# Redesigning an antibody Fv against a TcmI family polyketide cyclase

The target is a TcmI family type II polyketide cyclase from Actinomycetes.

Target sequence: MHRTLIVAKMAPSETEAVAKIFADSDASDLPHLIGVRRRTLFRFHELYFHLVEADQDITPDLYKARSHPLYAEINTRLAEHIRPYDPAWREPKDAMAQPFYTWENDHA

Starting antibody, heavy and light variable domains, each numbered sequentially from its first residue: VH: EVKLVESGGGLGQPGGSLRLSCATSGFKFRVAMMNWARQPPGKALEWLGFIDSGVFFTTTEYSASVKGRFTISRDNSQGILYLQMNTLRAEDSATYYCARQNQNGFDYWGQGTSVTVSS VL: DVLMTQTPLSLPVSLGDQASISCRFSQSLPPSTIKRFLEWYLQKSGQSPKLLIYKASNRASGVPDRFSGSGSGTDFTLKISRVEAEDLGVYYCFQRAQYPFTFGGGTKLEIK

Backbone model:
């Protein structure tokens, strides 16, 4: 299972709106085009965390999907609620956290 | 009140250039997806392209009829949408509309500006 | 490009008639994607287009309930149950499911 963690800013009052936006988008073909198996959204104060789990690195298919109308729709809707953590960020990779430690119990 | 007002139309020459503007008010322009469309006299509407607004970047898409000749841009601080029309052709003669897009479609349109390219 | 074929091109009616306008896609797209991005617009003489129906069947704000949209696959229909004088004009179907976005050729609703 490959994990991608996206970090951004979101006011605490925006959680319901953002969840609805993702629920609408996840009912479309977009998660299949990107290869999403599971999506989990977290809020901590004014921080937004978006964990995507997939069979492989989603980055290539995510960047390909940037030219699809379904992506344009959700990206535009999210722009009302989600802001870059750093105003200098210009592309999705800029918001992706880098893993620096992984442990897994192989006795399951 | 949402308002869209196109301007900059007029007479052009084949091979020449024109720049159209769409002044907006009454909504948060920075987070709106914007479109250009045109209608030649007595003919059907034609979509020309759009410019989006996203969390990290702005994307444009164009119809084949104008790709490489027309450029859509936006000034988010002034709330103005632009259409730069280069290499004009007689078939570019039309009324040009800007339109705001939301998830439900093009909910507001300007009144249009007329472009005539002499043959 | 997705070609949108509207029929009829001209639809003469008497006031109070039911009217039906068809829109057919040239290529198959996933059904949920087509319905999500299929719209109908009305353009009255001398005016800008106005959104009537979005997501194939939902009426835009202020659109009377005599307008209804339906369809599936590649075939979509706009119906007007009782035509009124304010309904006259040119109707366009429109798809935003695939770039480039495309309008149908238009259907002129006019008095007999």
């Amino acid at each position: 299972m490959h994990r991608t963690l996206i970090v951004a800013k979101m006011a605490p009052s925006e959680t319901e709106a953002v969840a609805k936006i993702f629920a609408d988008s996840d009912a479309s073909d977009l998660p299949h085009l990107i290869g999403v198996r599971r999506r989990t959204l977290f809020r901590f104060h004014e921080l937004y965390f978006h964990l995507v789990e997939a069979d492989q690195d989603i980055t290539p298919d995510l960047y390909k999907a940037r030219s699809h109308p379904l992506y344009a729709e959700i990206n535009t809707r999210l722009a009302e609620h989600i802001r870059p953590y750093d105003p200098a960020w210009r592309e999705p990779k800029d918001a992706m956290a880098q893993p620096f430690y992984t442990w897994e119990n192989d006795h399951a | 009140e949402v308002k869209l007002v196109e301007s900059g139309g007029g007479l052009g020459q084949p091979g020449g250039s024109l720049r159209l503007s769409c002044a907006t008010s009454g909504f948060k322009f920075r987070v709106a997806m914007m479109n250009w469309a045109r209608q030649p006299p007595g003919k059907a509407l034609e979509w020309l392209g759009f410019i989006d607004s996203g969390v990290f970047f702005t994307t444009t898409e164009y119809s084949a009829s104008v790709k490489g000749r027309f450029t859509i841009s936006r000034d988010n601080s002034q709330g103005i949408l632009y259409l730069q029309m280069n290499t004009l052709r007689a078939e570019d003669s039309a009324t040009y509309y800007c339109a705001r897009q939301n998830q439900n479609g093009f909910d507001y349109w300007g009144q249009g500006t007329s472009v005539t390219v002499s043959s | 490009d997705v070609l949108m074929t509207q029929t009829p091109l001209s639809l003469p009616v008497s006031l109070g008639d039911q009217a039906s306008i068809s829109c057919r896609f040239s290529q198959s797209l996933p059904p949920s994607t087509i319905k999500r991005f299929l719209e109908w617009y009305l353009q009255k003489s001398g005016q800008s287009p106005k959104l009537l129906i979005y997501k194939a069947s939902n009426r835009a704000s202020g659109v009377p309930d005599r307008f209804s949209g339906s369809g599936s696959g590649t075939d979509f229909t706009l119906k007007i149950s009782r035509v009124e004088a304010e309904d006259l004009g040119v109707y366009y179907c429109f798809q935003r499911a695939q770039y480039p976005f495309t309008f149908g050729g238009g259907t002129k609703l006019e008095i007999k």

Structures and outcomes alike are computed, not measured: each change in binding reflects how a structure prediction model rated that variant's interface.

## 1. Serine in place of light-chain Pro30

The first mutant carried a single substitution in CDR-L1, serine in place of light-chain Pro30. It was predicted to stabilize the complex, and it became the new template. Pro30 had only grazed the target's Asp29, whereas Ser30 formed a hydrogen bond with it. A small polar side chain can pair with an acidic residue in a way that proline's ring cannot, which probably accounts for the gain. Elsewhere, heavy-chain Val31 lost its contact with the target's Ala79, evidently a tolerable cost in the model.

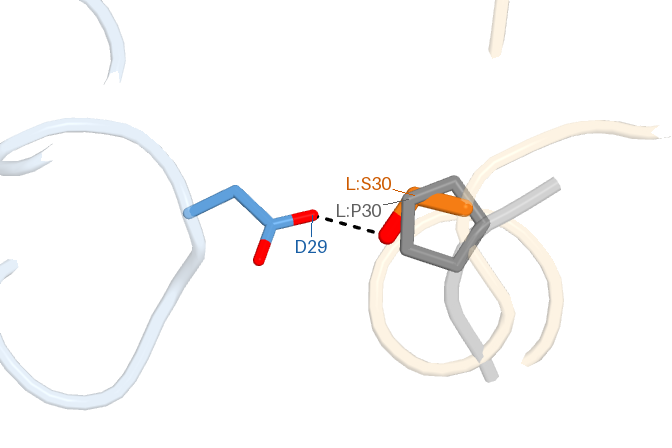
Serine in place of light-chain Pro30, with the old side chain in gray, the new one in orange and the target's Asp29 in blue. In every panel, a dashed line is a polar contact in that particular model; the description keeps to bonds found in a majority of the models.

## 2. Valine in place of heavy-chain Lys28, phenylalanine in place of light-chain Ser30, glycine in place of light-chain Thr33

This mutant combined one substitution in CDR-H1 with two in CDR-L1. Together they were predicted to destabilize the complex severely, so the template stayed as it was. In the template, light-chain Ser30 and Thr33 both hydrogen-bonded to the target's Asp29, while heavy-chain Lys28 just brushed Glu80. The model could no longer place any of the three new residues dependably against the target. Phenylalanine and glycine have no side-chain polar group to offer Asp29, and that loss may have contributed. Because the three changes came together, their shares cannot be separated.

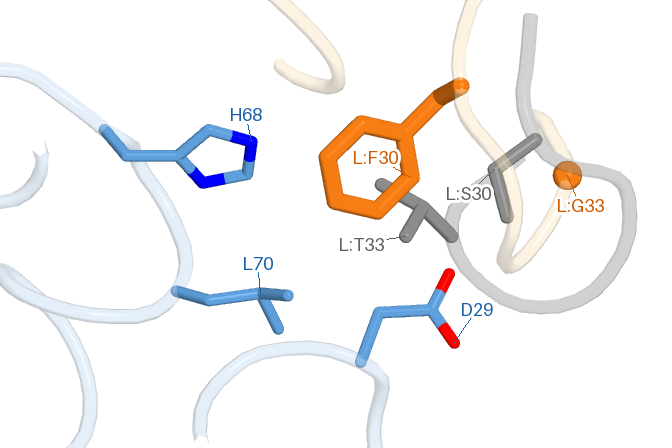
Phenylalanine in place of light-chain Ser30 and glycine in place of light-chain Thr33, shown with the target's Asp29, His68 and Leu70.

## 3. Tyrosine in place of light-chain Phe101

The next substitution, in CDR-L3, put tyrosine in place of light-chain Phe101. The modelled interaction got weaker, and the template was kept. Both the old and the new aromatic ring rested against the target's Pro69, so the direct contact looked unchanged. What disappeared was a salt bridge between light-chain Arg36 and the target's Asp24. That loss may explain the decline, although the contacts do not show how tyrosine's added hydroxyl group would have caused it.

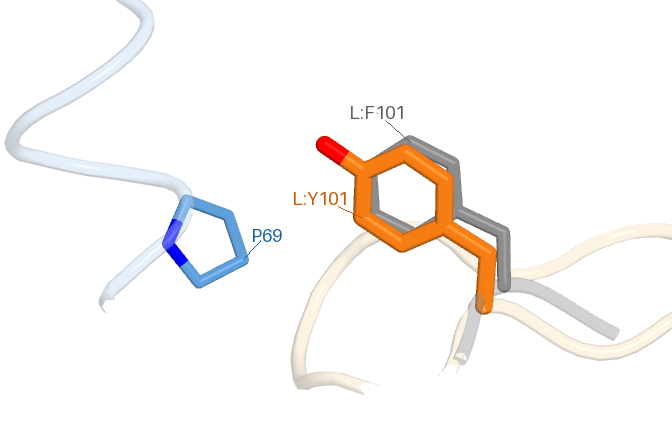
Tyrosine in place of light-chain Phe101, shown with the target's Pro69.

## 4. Proline in place of heavy-chain Arg30

Here proline took the place of heavy-chain Arg30 in CDR-H1. Computed binding was essentially unchanged, and the mutant was not carried forward. Arg30 had touched the target's Ala79 only lightly, and Pro30 made no lasting contact at all. Heavy-chain Gln103 meanwhile came to rest against the target's Arg77. With so little contact at stake, even a change that removed a positive charge seems to have mattered little.

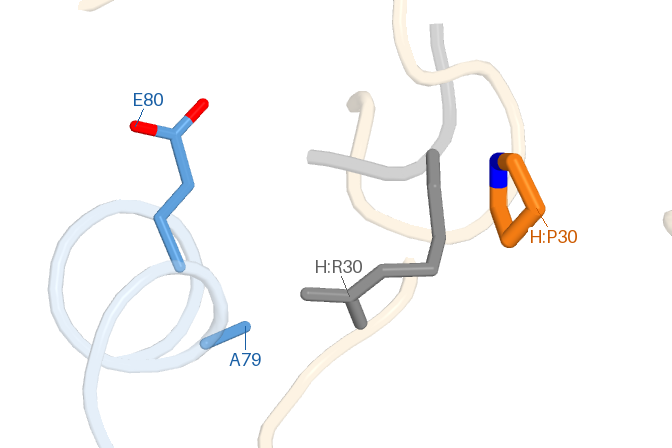
Proline in place of heavy-chain Arg30, shown with the target's Ala79 and Glu80.

## 5. Tyrosine in place of heavy-chain Met33, asparagine in place of light-chain Ala97

This mutant paired a CDR-H1 substitution with one in CDR-L3. Computed binding went down, and the template was retained. Met33 had lain against the target's Ala72 and Thr76; Tyr33 kept Ala72, lost Thr76 and gained a hydrogen bond to Asn75. Light-chain Ala97 had skimmed His68 and Pro69, and Asn97 reached only Pro69, just as lightly.

The neighbors shifted too. Heavy-chain Val31 gained Ala79, and Phe56 gained Leu78 and Ala79 but gave up Ala95. Phe57 lost both Arg66 and Tyr71. The new hydrogen bond may not have repaid these losses, but neither substitution can be blamed on its own.

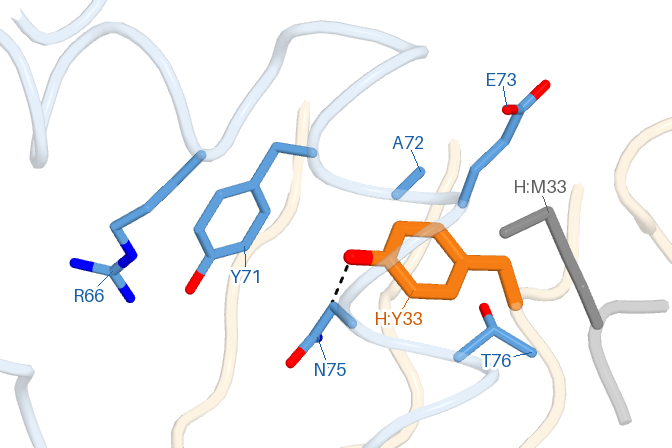
Tyrosine in place of heavy-chain Met33, shown with the target's Arg66, Tyr71, Ala72, Glu73, Asn75 and Thr76.

## 6. Leucine in place of heavy-chain Phe57

Leucine in place of heavy-chain Phe57, in CDR-H2, was predicted to destabilize the complex, and the template did not change. Phe57 had covered the target's Arg66, Tyr71 and Pro92. Leu57 held on to Arg66 and picked up Arg90, but lost the other two. Light-chain Phe101 also came away from Pro69. A plausible reading is that leucine, smaller and not aromatic, could not replace what the phenylalanine ring had covered.

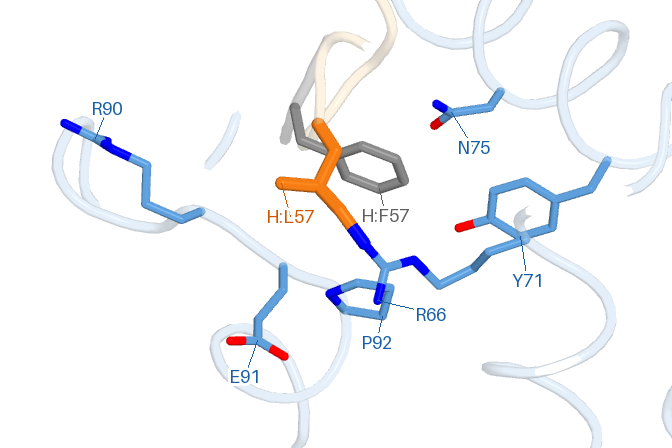
Leucine in place of heavy-chain Phe57, shown with the target's Arg66, Tyr71, Asn75, Arg90, Glu91 and Pro92.

## 7. Glutamate in place of heavy-chain Phe57, threonine in place of heavy-chain Asn102

This mutant changed the same CDR-H2 position to glutamate and added a threonine in CDR-H3. The modelled interaction got stronger, and both substitutions entered the template. Glu57 formed a salt bridge with the target's Arg66 and hydrogen bonds to Tyr71 and Asn75, while still lying against Tyr71. Residue 102 had no lasting contact with the target before or after.

Heavy-chain Val31 gained Ala79, and Phe56 exchanged Ala95 for Asn75 and Leu78. On the light chain, Arg36 lost its contact with Leu70 and its salt bridge with Glu73. The opposite charges of Glu57 and Arg66 offer a likely reason for the improvement, though threonine was never tested separately.

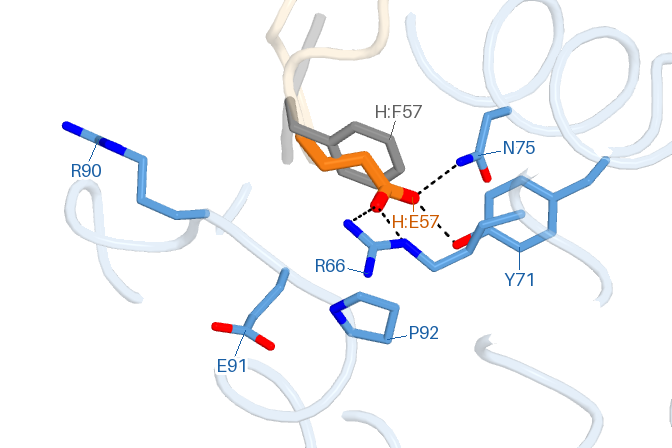
Glutamate in place of heavy-chain Phe57, shown with the target's Arg66, Tyr71, Asn75, Arg90, Glu91 and Pro92.

## 8. Tyrosine in place of heavy-chain Phe56, threonine in place of light-chain Ser30

A CDR-H2 substitution was joined here by one in CDR-L1. The pair was predicted to destabilize the complex severely, and the template stood. Phe56 had rested on the target's Asn75, Leu78, Ala79, Ile82 and Trp89, with its backbone hydrogen-bonded to Trp89. Tyr56 lay instead against Pro84, Trp89, Arg90, Glu91, Pro92 and Ala95. Thr30 kept the hydrogen bond to Asp29 and also lay against it.

Heavy-chain Glu57 lost its contact with Tyr71 and its hydrogen bond to Asn75, and light-chain Phe37 lost Pro69. Other contacts were gained: heavy-chain Val55 reached Asn75 and Leu78, and Gln103 reached Glu73. This mixed picture does not explain so large a drop.

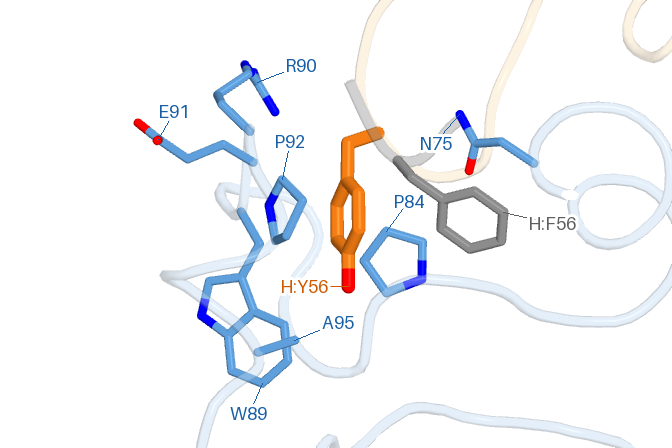
Tyrosine in place of heavy-chain Phe56, shown with the target's Asn75, Pro84, Trp89, Arg90, Glu91, Pro92 and Ala95.

## 9. Leucine in place of heavy-chain Asp52, glutamine in place of heavy-chain Ser53, proline in place of heavy-chain Gln103

Two CDR-H2 substitutions and one in CDR-H3 made up this mutant. Computed binding went up by a wide margin, and all three changes joined the template. Asp52 had made no lasting contact, whereas Leu52 lay against the target's Ala72 and Thr76. Ser53 had only grazed Ala79; Gln53 formed a hydrogen bond to Thr76 through its backbone. Pro103 gave up a hydrogen bond to Arg77 but still rested on it.

Heavy-chain Val55 gained a backbone hydrogen bond to Asn75 and contacts with Leu78 and Ile82, while Val31 lost Ala79 and Phe56 lost Asn75 and Leu78. Replacing a charged residue with a nonpolar one beside Ala72 probably helped, but the three contributions remain entangled.

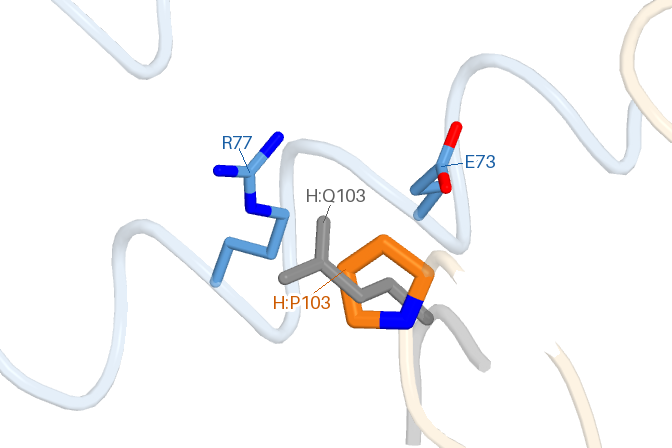
Proline in place of heavy-chain Gln103, shown with the target's Glu73 and Arg77.

## 10. Glutamate in place of light-chain Arg96

Glutamate in place of light-chain Arg96, in CDR-L3, made the modelled interaction much weaker, so the template was unchanged. Arg96 had done no more than graze the target's Pro69, and the model could not settle Glu96 in a dependable position. The substitution reversed the side chain's charge, which may have mattered, but the slight original contact does not account for so large an effect.

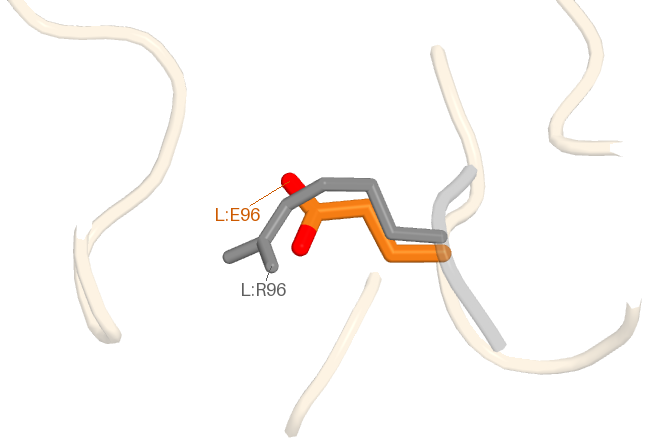
Glutamate in place of light-chain Arg96, with no target residue close enough to be drawn.

## 11. Histidine in place of heavy-chain Phe56, lysine in place of light-chain Arg36, glutamate in place of light-chain Phe37

This mutant altered CDR-H2 once and CDR-L1 twice. It was predicted to destabilize the complex severely, and the template remained in place. In that template, Phe56 covered the target's Pro84, Trp89, Arg90, Glu91, Pro92 and Ala95. Light-chain Arg36 formed salt bridges with Asp24 and Glu73 and lay against Ser28 and Leu70, while Phe37 rested on Pro69, Leu70 and Glu73. None of the replacements was placed reliably. Glutamate at position 37 would bring negative charge near the target's own Glu73, a possible source of repulsion, but the result belongs to all three changes jointly.

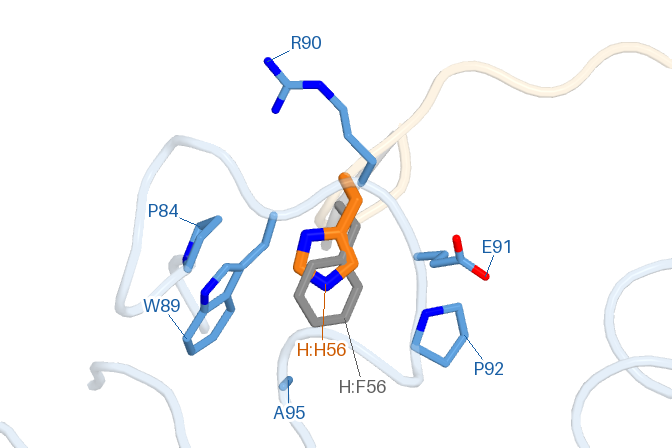
Histidine in place of heavy-chain Phe56, shown with the target's Pro84, Trp89, Arg90, Glu91, Pro92 and Ala95.

## 12. Tyrosine in place of light-chain Arg36

Tyrosine in place of light-chain Arg36 was tested alone. Computed binding fell sharply, and the template was kept. The salt bridges to the target's Asp24 and Glu73 vanished, as did the contacts with Ser28 and Leu70, and Tyr36 made no lasting contact of its own. Light-chain Arg96 formed a salt bridge with Glu73 and heavy-chain Met33 gained Thr76, but light-chain Phe37 lost Pro69. Tyrosine lacks the positive charge that had paired with two acidic residues, the likeliest reason for the fall.

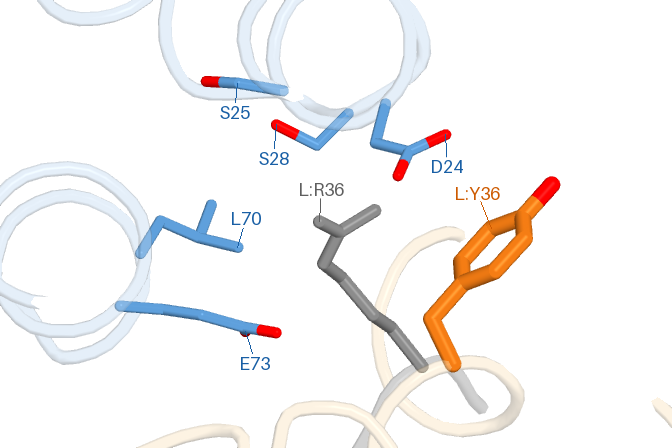
Tyrosine in place of light-chain Arg36, shown with the target's Asp24, Ser25, Ser28, Leu70 and Glu73.

## 13. Tryptophan in place of light-chain Phe37, valine in place of light-chain Phe101

Two light-chain phenylalanines, one in CDR-L1 and one in CDR-L3, were replaced together. The modelled interaction became far weaker, and neither substitution was kept. Phe37 had rested on the target's Pro69, Leu70 and Glu73, and Phe101 on Pro69. Neither Trp37 nor Val101 could be positioned with confidence. The changes in size, larger at one site and smaller at the other, may have upset the fit around Pro69, but the pair leaves open which mattered more.

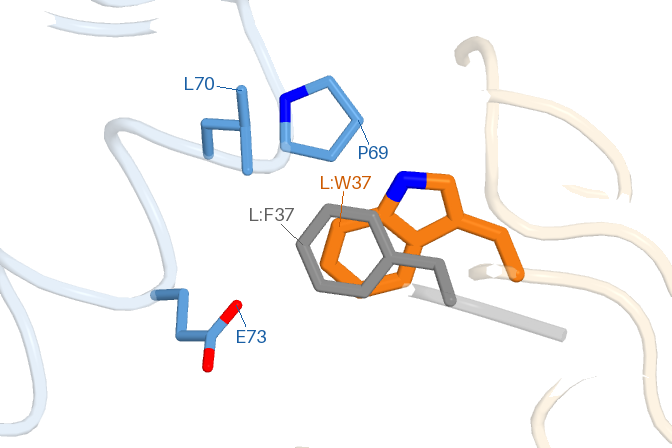
Tryptophan in place of light-chain Phe37, shown with the target's Pro69, Leu70 and Glu73.

## 14. Methionine in place of light-chain Tyr99

Methionine in place of light-chain Tyr99, in CDR-L3, was predicted to destabilize the complex, and the template was not replaced. Tyr99 had lain across the target's Ser67, His68 and Pro69; Met99 held none of them consistently. Light-chain Phe101 lost Pro69 as well. The loss of an aromatic ring from this patch is a reasonable explanation.

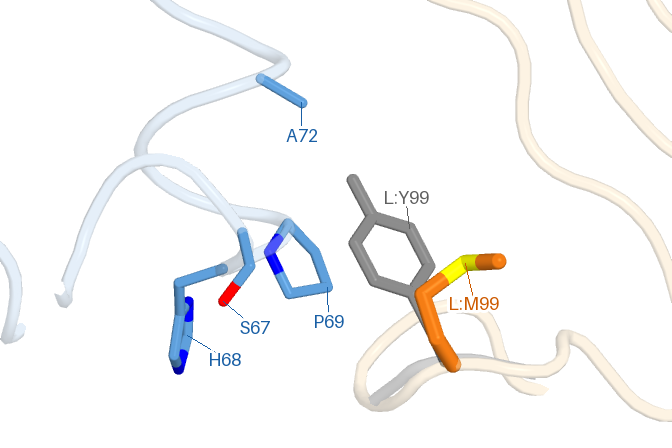
Methionine in place of light-chain Tyr99, shown with the target's Ser67, His68, Pro69 and Ala72.

## 15. Lysine in place of light-chain Ser30, tyrosine in place of light-chain Phe37

Both substitutions in this mutant fell in CDR-L1. Computed binding was practically level with the template, which therefore stayed. Lys30 exchanged serine's hydrogen bond for a salt bridge with the target's Asp29, and also lay against it. Tyr37 kept Leu70 and Glu73, added a hydrogen bond to Glu73 and lost Pro69. Heavy-chain Pro103 gained contact with Glu73. The new polar contacts may have offset the loss at Pro69, though two opposing effects could also be hidden in the pair.

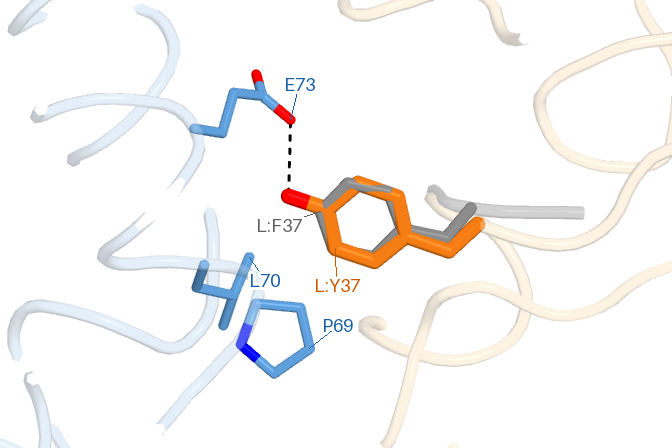
Tyrosine in place of light-chain Phe37, shown with the target's Pro69, Leu70 and Glu73.

## 16. Serine in place of heavy-chain Phe56, leucine in place of light-chain Gln98, asparagine in place of light-chain Tyr99

This mutant joined a CDR-H2 substitution to two in CDR-L3. It was predicted to destabilize the complex severely, and the template was left intact. Phe56 had covered the target's Pro84, Trp89, Arg90, Glu91, Pro92 and Ala95, Tyr99 had rested on Ser67, His68 and Pro69, and Gln98 had merely touched Pro69. The model placed none of the new residues dependably. Removing two aromatic rings at once probably cost much of the contact surface, but no single change can be held responsible.

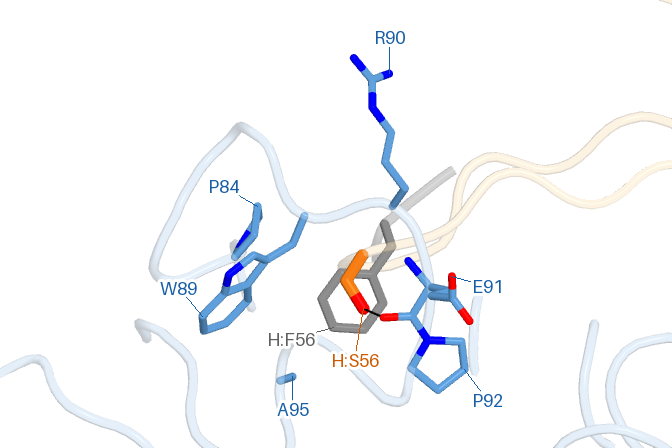
Serine in place of heavy-chain Phe56, shown with the target's Pro84, Trp89, Arg90, Glu91, Pro92 and Ala95.

## The best design

The best design was the ninth mutant, with serine at light-chain position 30 and, on the heavy chain, Leu52, Gln53, Glu57, Thr102 and Pro103. Its predicted binding was far better than that of the starting antibody, and the model was confident of its interface.

Final antibody, heavy and light variable domains: VH: EVKLVESGGGLGQPGGSLRLSCATSGFKFRVAMMNWARQPPGKALEWLGFILQGVFETTTEYSASVKGRFTISRDNSQGILYLQMNTLRAEDSATYYCARQTPNGFDYWGQGTSVTVSS VL: DVLMTQTPLSLPVSLGDQASISCRFSQSLSPSTIKRFLEWYLQKSGQSPKLLIYKASNRASGVPDRFSGSGSGTDFTLKISRVEAEDLGVYYCFQRAQYPFTFGGGTKLEIK

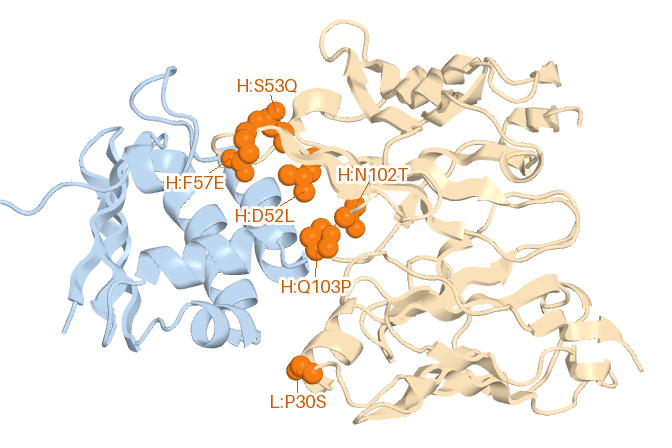
The whole final complex, with the target in pale blue, the binder in pale orange and the side chains that differ from the start as orange spheres.

## What this target wants from a binder

The predictions favor a light chain that meets the target's acidic residues with polar or positive groups. Arg36 is the clearest case, since tyrosine there, tested alone, was sharply worse. At position 30, serine was better than proline; threonine and lysine also kept hold of Asp29, but only in mutants with a second change. Keeping Thr33 is prudent, as is avoiding negative charge at position 96.

Around Pro69, the predictions favor aromatic side chains. Methionine for Tyr99 and tyrosine for Phe101 each weakened modelled binding alone. Phenylalanine suits position 37, where tyrosine seemed tolerable alongside Lys30, while the mutants with tryptophan or glutamate there fared much worse.

On the heavy chain, Phe56 appears worth keeping: every mutant that changed it fell far, though always with other changes present. At position 57, glutamate, which can pair with Arg66 or Asn75, looks preferable to phenylalanine, and leucine was worse. Leu52 beside Ala72 and Thr76, with Gln53 and Pro103, belongs to the most favorable combination, but their separate values are unknown. Position 30 of the heavy chain seems to matter little.